Fitting a nanobody to an EthD domain-containing protein

A phenylalanine on one of the target's helices marks this site, with methionines on one side and a valine-rich strand nearby. The target is an EthD domain-containing protein from Exophiala mesophila, and the binder is a 126-residue nanobody. Every structure here is modelled, and every verdict on binding is a prediction drawn from the modelled interface, not a measurement.

Target sequence: MTANPGTIALHVLYPRDETSTFNLEYYLSTHMALAEKAWKEHGLLTYNVIEAPDPKSPYSIATFLTWEARGESGMDGVMAGFASELGKALAEDVPNFSNRTPAVVVGPVKASNSV

Starting nanobody: DVQLVESGGGLVQAGGSLRVSCAASGRTFGIAAMGWFRQAPGKEREFVAAIRWSDGSTYYADSVKGRFTISRDSAKNTVYLQMNSLKPEDTAVYYCAAARFDFDDLLDEQEVYNYWGQGTQVTVSS

The two are predicted to dock like this:
């Protein structure tokens, strides 16, 4: 079960429009700290948070997370993380820093390379 | 911070129809999807139907396609499940669920739902 499998990428994207708001300081200091605590045991490996520089970009903040692939589908860690008690707390925290619904793209990493 | 209250369950004869509803209250801003799951005695909870808030797309379990219709009233934060041509195997507790994150094709997975109602009993007599 712990053979060297691929990883899962989880991309969380916060939409931007004329009325969207996002509290980046709270997100980085409070929400992401909770995310580390909630998801570390479920296979979270890394994350990067970016702020899109172009104000016309359809997303203002994007967080790119990688997870250990677990179970036959690879998805068991991500799914367990979202279903956990602390995962529920993360969902409840979203309105504290954003007035938009985060979009999620998730799946197995098909390729990566270091150049 | 979101409460879900189901209503409309009851006893109905096979071949009949029933409509259940689910009202969301509390911090409902930003709900990404709502859906219905059901649990029959001695069975695991299974997906029934979902509706995605961003574009209104609907999703159904194969066992209910063509018989059940999910719809919404976004002004009231309410989702409905119209159940037609009911069968005894549809007997279950029906649970409303809501998701905070807008997943693209995982809305049939109960793990992506953050909020759950207490359920409403639907009993289909033969």
């Amino acid at each position: 079960m712990t053979a060297n499998p691929g990883t899962i990428a989880l991309h969380v994207l916060y939409p931007r429009d004329e009325t969207s708001t996002f509290n980046l300081e709270y997100y980085l200091s409070t929400h992401m700290a909770l995310a580390e605590k909630a998801w570390k045991e479920h296979g979270l490996l890394t994350y990067n948070v970016i702020e899109a520089p172009d104000p016309k970009s359809p997303y203002s903040i994007a967080t790119f997370l990688t997870w250990e692939a677990r179970g036959e589908s690879g998805m068991d860690g991500v799914m367990a993380g979202f279903a956990s008690e602390l995962g529920k707390a993360l969902a409840e925290d979203v309105p504290n820093f954003s007035n938009r619904t985060p979009a999620v793209v998730v799946g197995p990493v098909k390729a990566s390379n270091s150049v | 911070d979101v409460q879900l209250v189901e209503s409309g369950g009851g006893l109905v004869q096979a071949g009949g129809s029933l409509r259940v509803s689910c009202a969301a209250s509390g911090r409902t801003f930003g709900i990404a999807a709502m859906g219905w799951f059901r649990q029959a005695p001695g069975k695991e909870r299974e997906f029934v139907a979902a509706i995605r808030w961003s574009d209104g797309s609907t999703y159904y379990a194969d066992s209910v396609k063509g018989r059940f219709t999910i719809s919404r009233d976004s002004a009231k934060n309410t989702v409905y499940l119209q159940m037609n041509s009911l069968k005894p195997e549809d007997t279950a507790v029906y649970y409303c669920a809501a998701a905070r994150f807008d997943f693209d094709d995982l809305l049939d997975e109960q793990e992506v739902y953050n909020y759950w109602g207490q359920g409403t009993q639907v009993t289909v007599s033969s």

Numbering runs sequentially along each chain, without an antibody scheme. That phenylalanine is target Phe82, and the binder meets it with Phe101 and Phe103 of its CDR3 loop. Between them, binder Asp102 pairs backbone to backbone with target Pro102 and Val104, while CDR1 reaches target Pro95, Asn96, Asn99 and Thr101. Each mutant is built on and compared with the baseline, the best design so far. Swaps always name binder residues.

What happens with Arg27Lys in CDR1 and Glu111Ile in CDR3?

Prediction: The mutant is a far poorer predicted binder. Arg27 lies against target Pro95 and hydrogen-bonds to Asn96, while Glu111 rests on target Met79 and Ala83. Lysine keeps the charge but lacks arginine's flat, bond-donating tip, which may matter. The mutant has no reliable placement, however, so its contacts cannot tell us.

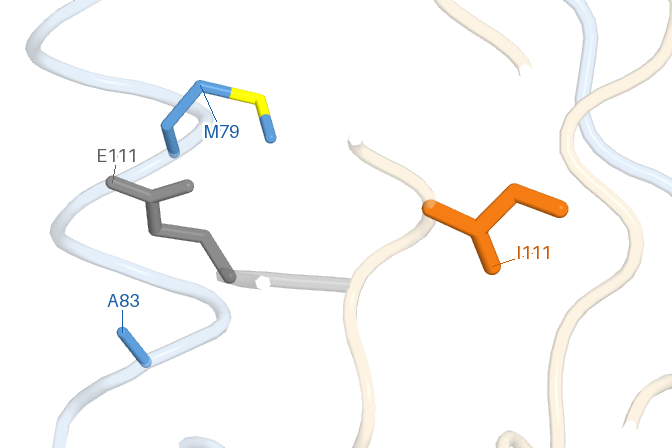
Glu111Ile is laid onto the baseline's pose near target Met79 and Ala83, with the old side chain gray, the new one orange and target residues blue. Each close-up shows one of several predicted models, with close polar atoms joined by dashes; the description keeps to bonds found in a majority of the models.

How do Phe103Leu, Asp104Trp and Glu111Trp, all in CDR3, compare?

Prediction: This mutant is predicted to bind more weakly. Trp111 trades target Ala83 for Met75, Val78 and Phe82 while keeping Met79, and Trp104, like the aspartate, only grazes target Val104. Leu103 holds target Phe82 and Val104 but loses Val106, and binder Arg100 leaves target Val94. The wider helix contact apparently cannot offset the other changes.

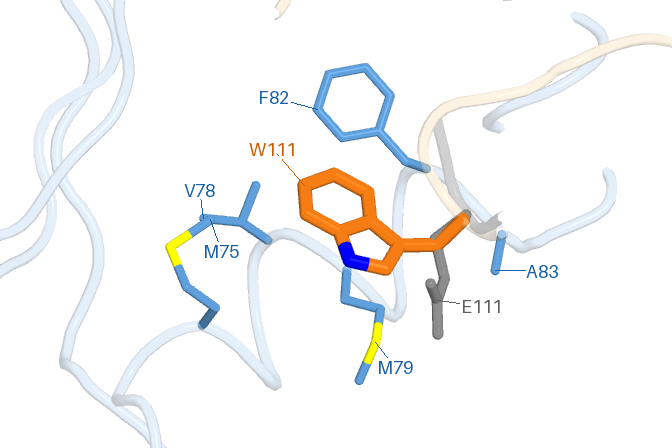
Glu111Trp is shown with target Met75, Val78, Met79, Phe82 and Ala83.

What about two leucines, Gly30Leu in CDR1 and Phe101Leu in CDR3?

Prediction: Predicted binding is much weaker. Leu101 keeps target Pro102 and Val104 but no longer reaches Phe82, Ala91 or Val94, suggesting that this hydrophobic patch needs a larger side chain. Leu30 touches target Pro95 but gives up glycine's backbone hydrogen bond to Thr101. Binder Arg27 and Phe29 also lose their contacts, though Arg100 gains a salt bridge to target Glu92.

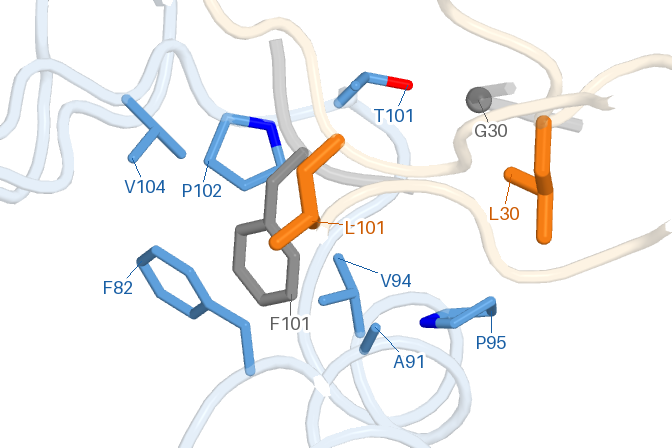
Phe101Leu and Gly30Leu are shown with target Phe82, Ala91, Val94, Pro95 and Thr101.

Where does combining Arg27Phe, Phe103Leu and Glu111Tyr lead?

Prediction: It gives a much poorer predicted binder. Phenylalanine cannot supply Arg27's hydrogen bond to target Asn96, and leucine removes the ring beside target Phe82. Either could hurt, as could tyrosine near target Met79, but the modelled complex is too uncertain to say.

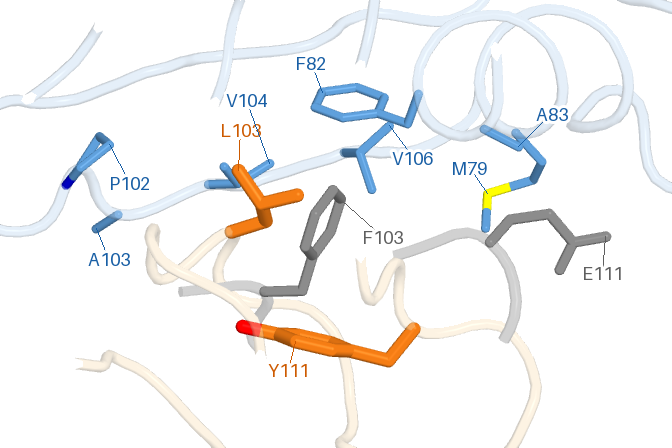
Phe103Leu and Glu111Tyr are laid onto the baseline's pose near target Met79, Phe82, Val104 and Val106.

How does the nanobody respond to Arg27Ser, Ala32Tyr and Arg100Trp?

Prediction: It is expected to bind far more weakly. In the baseline, both arginines flank target Pro95, with Arg100 also on Ala91 and Val94, and Ala32 in CDR1 just brushes target Thr101. The swaps remove two positive charges near target Glu92 and add two bulky rings. No dependable pose emerges to separate these effects.

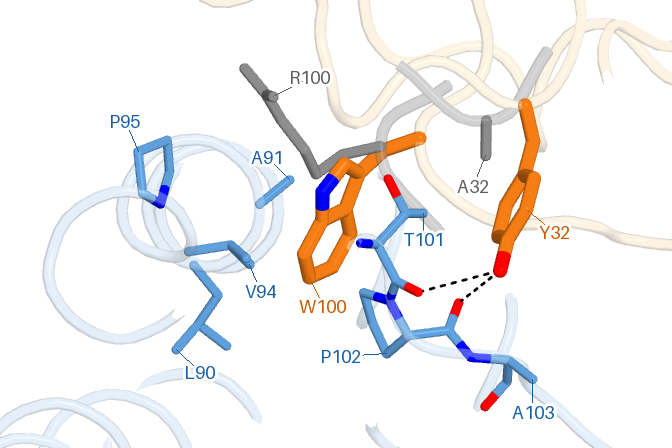
Arg100Trp and Ala32Tyr are shown with target Ala91, Val94, Pro95 and Thr101.

And Arg27Pro with Ala32Leu and Phe103Leu?

Prediction: This too is a far poorer predicted binder. Proline cannot bond to target Asn96 as arginine does, and leucines replace the small residue by target Thr101 and the ring on Phe82. Again the pose is unresolved. Every mutant lacking Arg27 has ended this way, which suggests that it helps position the binder, although it is never swapped alone.

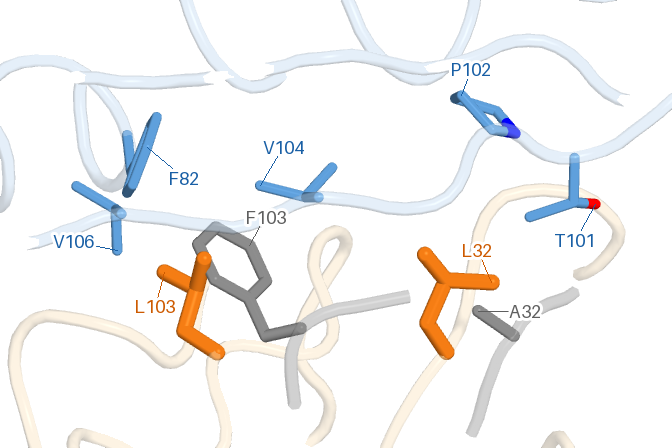
Phe103Leu and Ala32Leu are shown with target Phe82, Thr101, Val104 and Val106.

What do Phe101Trp and Asp104Val do in CDR3?

Prediction: Predicted binding is about unchanged, so the baseline stays. Trp101 keeps most of phenylalanine's partners, exchanging target Val94 for Leu90. Binder Val104 goes beyond aspartate's faint contact, pairing backbones with target Val104 and touching Val105. Binder Arg100 meanwhile loses target Val94 and Pro95, and binder Asn114 loses Ala91, so gains and losses may cancel.

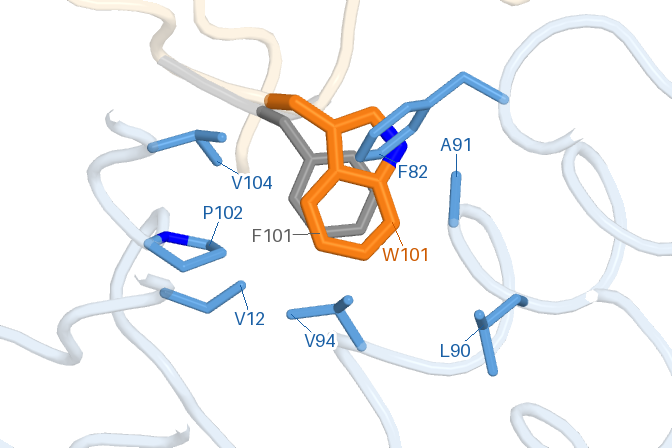
Phe101Trp is shown with target Phe82, Leu90, Ala91, Val94, Pro102 and Val104.

What follows from Ser54Arg in CDR2 and Asn114His in CDR3?

Prediction: The mutant is a better predicted binder, and both swaps enter the baseline. Asn114 touches only target Ala91, whereas histidine's polar ring also lies against Lys88 and hydrogen-bonds to the Phe82 backbone. Binder Arg100 loses target Val94. Neither residue at position 54 makes lasting contact, so histidine is the likelier contributor, though the swaps are not separated.

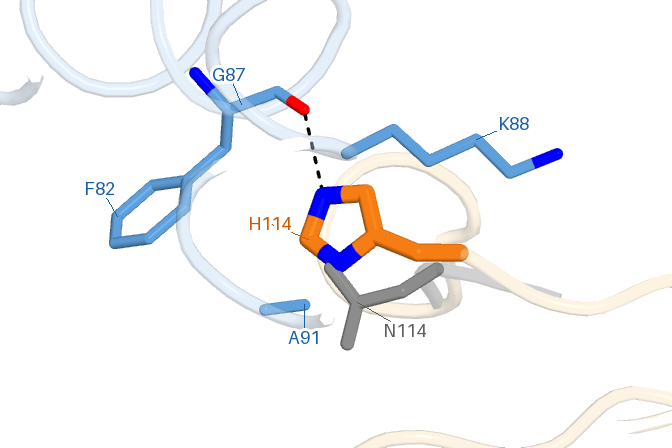
Asn114His is shown with target Phe82, Gly87, Lys88 and Ala91.

How does this baseline take Phe103Leu with Tyr115Arg?

Prediction: The mutant is predicted to bind much more weakly. Arg115 turns tyrosine's contact with target Glu92 into a salt bridge, but Leu103 keeps only target Phe82, losing Val104 and Val106. The strand pairing of binder Asp102 disappears, as does that of Asp104, which the baseline now has. Since every mutant carrying Leu103 fares worse, the ring plausibly holds CDR3 against the strand.

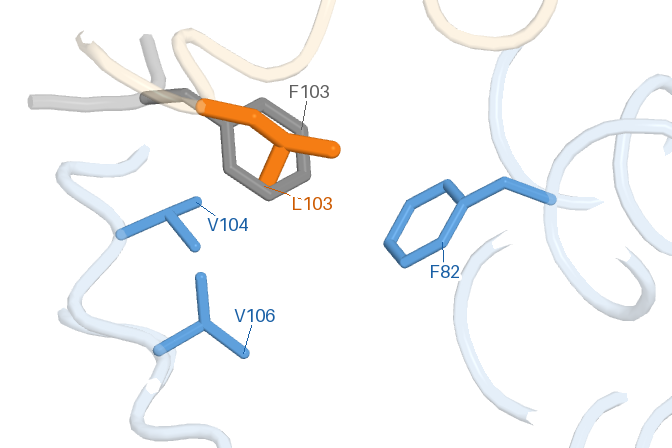
Phe103Leu is shown with target Phe82, Val104 and Val106.

What of three tyrosines in CDR3, Phe101Tyr, Leu106Tyr and Glu109Tyr?

Prediction: Together they make a better predicted binder, and all three are kept. Tyr106 settles on target Met75, Met79 and Val106, where leucine only skimmed Met75 and Val106. Tyr109 meets target Met79 as glutamate did, and Tyr101 retains phenylalanine's partners except target Val94. Aromatic faces sit well against methionine, so fuller coverage of this patch may explain the gain.

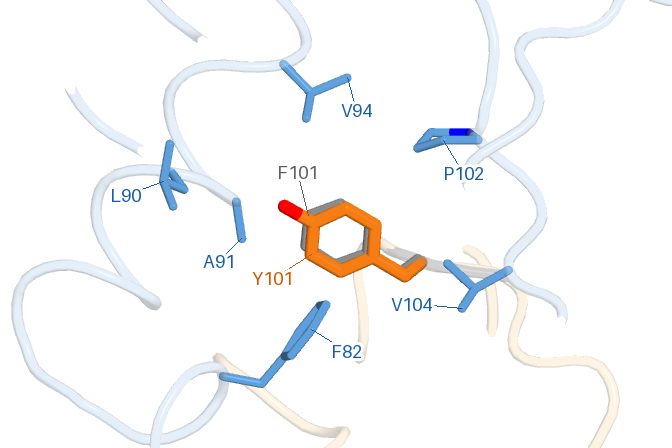
Phe101Tyr is shown with target Phe82, Ala91, Val94, Pro102 and Val104.

How do Val112Ile and Tyr115Val, late in CDR3, fare?

Prediction: The mutant is predicted to bind more tightly and becomes the baseline. Ile112 stays on target Met79, offering slightly more hydrocarbon than valine. Val115 largely withdraws from tyrosine's contact with target Glu92, and binder Arg100 now forms a salt bridge there. The smaller residue may make room for that pairing, but neither swap is tested alone.

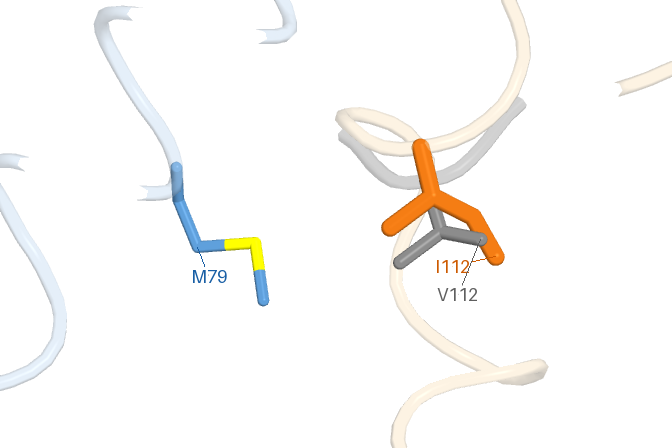
Val112Ile is shown with target Met79.

What happens when Asp102Asn and Asp104Thr remove two negative charges?

Prediction: Expected binding stays roughly level, and the swaps are not kept. Asn102 still pairs with target Pro102 and Val104, and Thr104 with target Val104. These are backbone bonds, which probably explains why the side chains can vary. Nearby, binder Ala32 gains contact with target Thr101 as Gly30 loses its bond there.

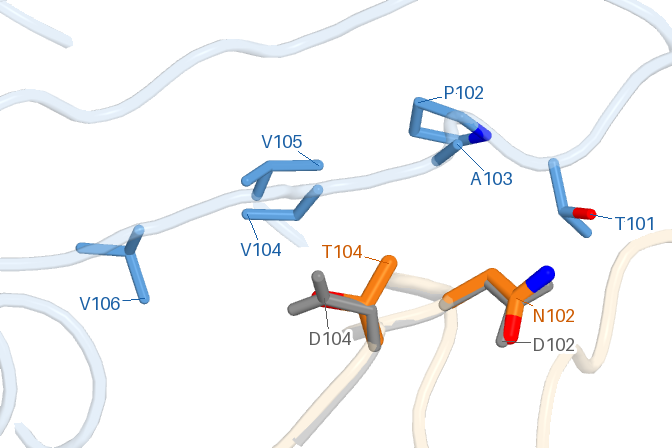
Asp102Asn and Asp104Thr are shown with target Pro102, Ala103, Val104 and Val105.

What is the effect of Arg100Ser, Tyr106Leu and Glu111Leu?

Prediction: The result is a far poorer predicted binder. Ser100 keeps target Ala91 but loses Pro95 and the Glu92 salt bridge. Leu106 scarcely reaches the patch that tyrosine covered, and Leu111 keeps target Ala83 but leaves Met79. Binder Ile112 also leaves that methionine, and binder Gly30 and His114 lose hydrogen bonds. The damage seems spread across the site.

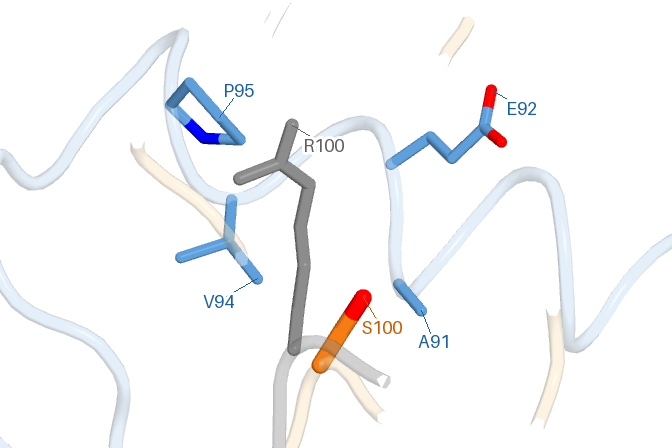
Arg100Ser is shown with target Ala91, Glu92, Val94 and Pro95.

How about Tyr109Glu with His114Gln?

Prediction: Predicted binding weakens. Glu109 loses tyrosine's contact with target Met79 and finds no stable replacement. Gln114 stays against target Lys88 and Ala91 but lacks the hydrogen bond to Glu92 that histidine makes in the current baseline. Either loss could account for the decline.

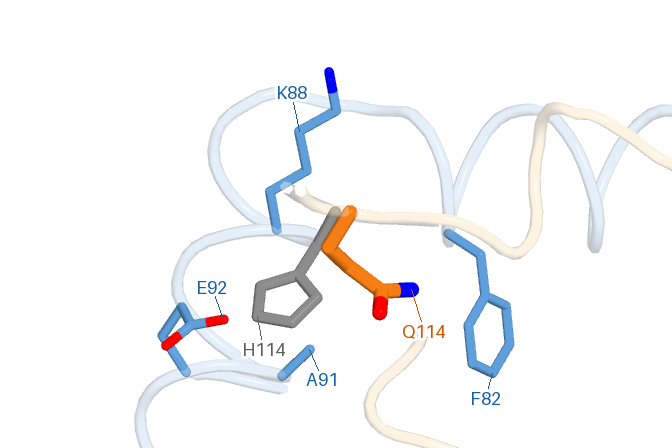
His114Gln is shown with target Phe82, Lys88, Ala91 and Glu92.

What comes of Phe29Met, Asp102Asn and Ile112Gly?

Prediction: This mutant is expected to bind far more weakly. Met29 drops phenylalanine's contact with target Pro95, Gly112 has no side chain to cover target Met79, and binder residues 102 and 104 lose their strand pairing. Asn102 kept that pairing earlier, so the other swaps are likelier causes, perhaps because glycine loosens CDR3.

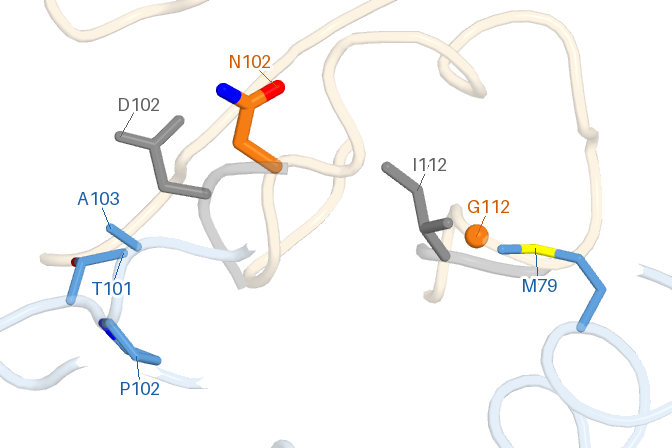
Asp102Asn and Ile112Gly are shown with target Met79, Thr101, Pro102 and Ala103.

The best design overall carries Ser54Arg, Phe101Tyr, Leu106Tyr, Glu109Tyr, Val112Ile, Asn114His and Tyr115Val. It is a far better predicted binder than the starting nanobody, and its interface is modelled with confidence.

Final nanobody: DVQLVESGGGLVQAGGSLRVSCAASGRTFGIAAMGWFRQAPGKEREFVAAIRWRDGSTYYADSVKGRFTISRDSAKNTVYLQMNSLKPEDTAVYYCAAARYDFDDYLDYQEIYHVWGQGTQVTVSS

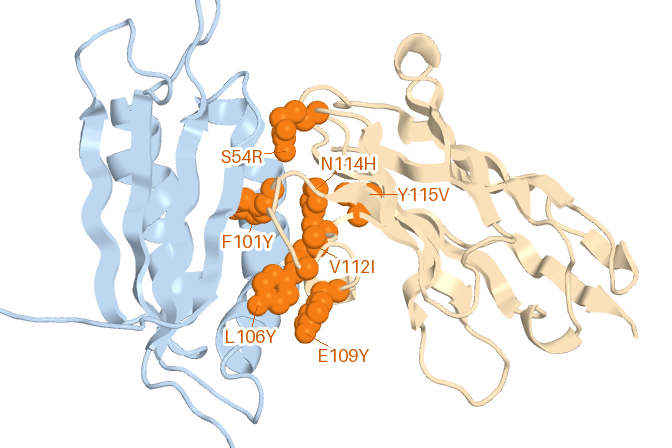
The final complex shows the target in pale blue and the binder in pale orange, with side chains that differ from the start as orange spheres.

For this target, the predictions favor aromatic rings at binder positions 101 and 103, bridging target Phe82 and the Val104 strand. Phenylalanine, tyrosine and tryptophan all appear acceptable at 101, while 103 is best left as phenylalanine. Binder positions 102 and 104 supply backbone pairing and tolerate some side-chain variation. The target's Met75 and Met79 patch suits tyrosines at binder 106 and 109 and isoleucine at 112, with Glu111 alongside.

Around target Glu92, Pro95 and Asn96, the predictions favor binder Arg27 and Arg100, both salt-bridged to Glu92 in the final model, with His114 hydrogen-bonding and a small residue at 115. Binder Phe29 and Gly30 hold CDR1 against target Pro95 and Thr101. The changes to avoid are leucine at 101 or 103, glycine at 112, loss of either arginine and anything that breaks the strand pairing. Because the swaps always come in groups, each single-position preference remains an inference.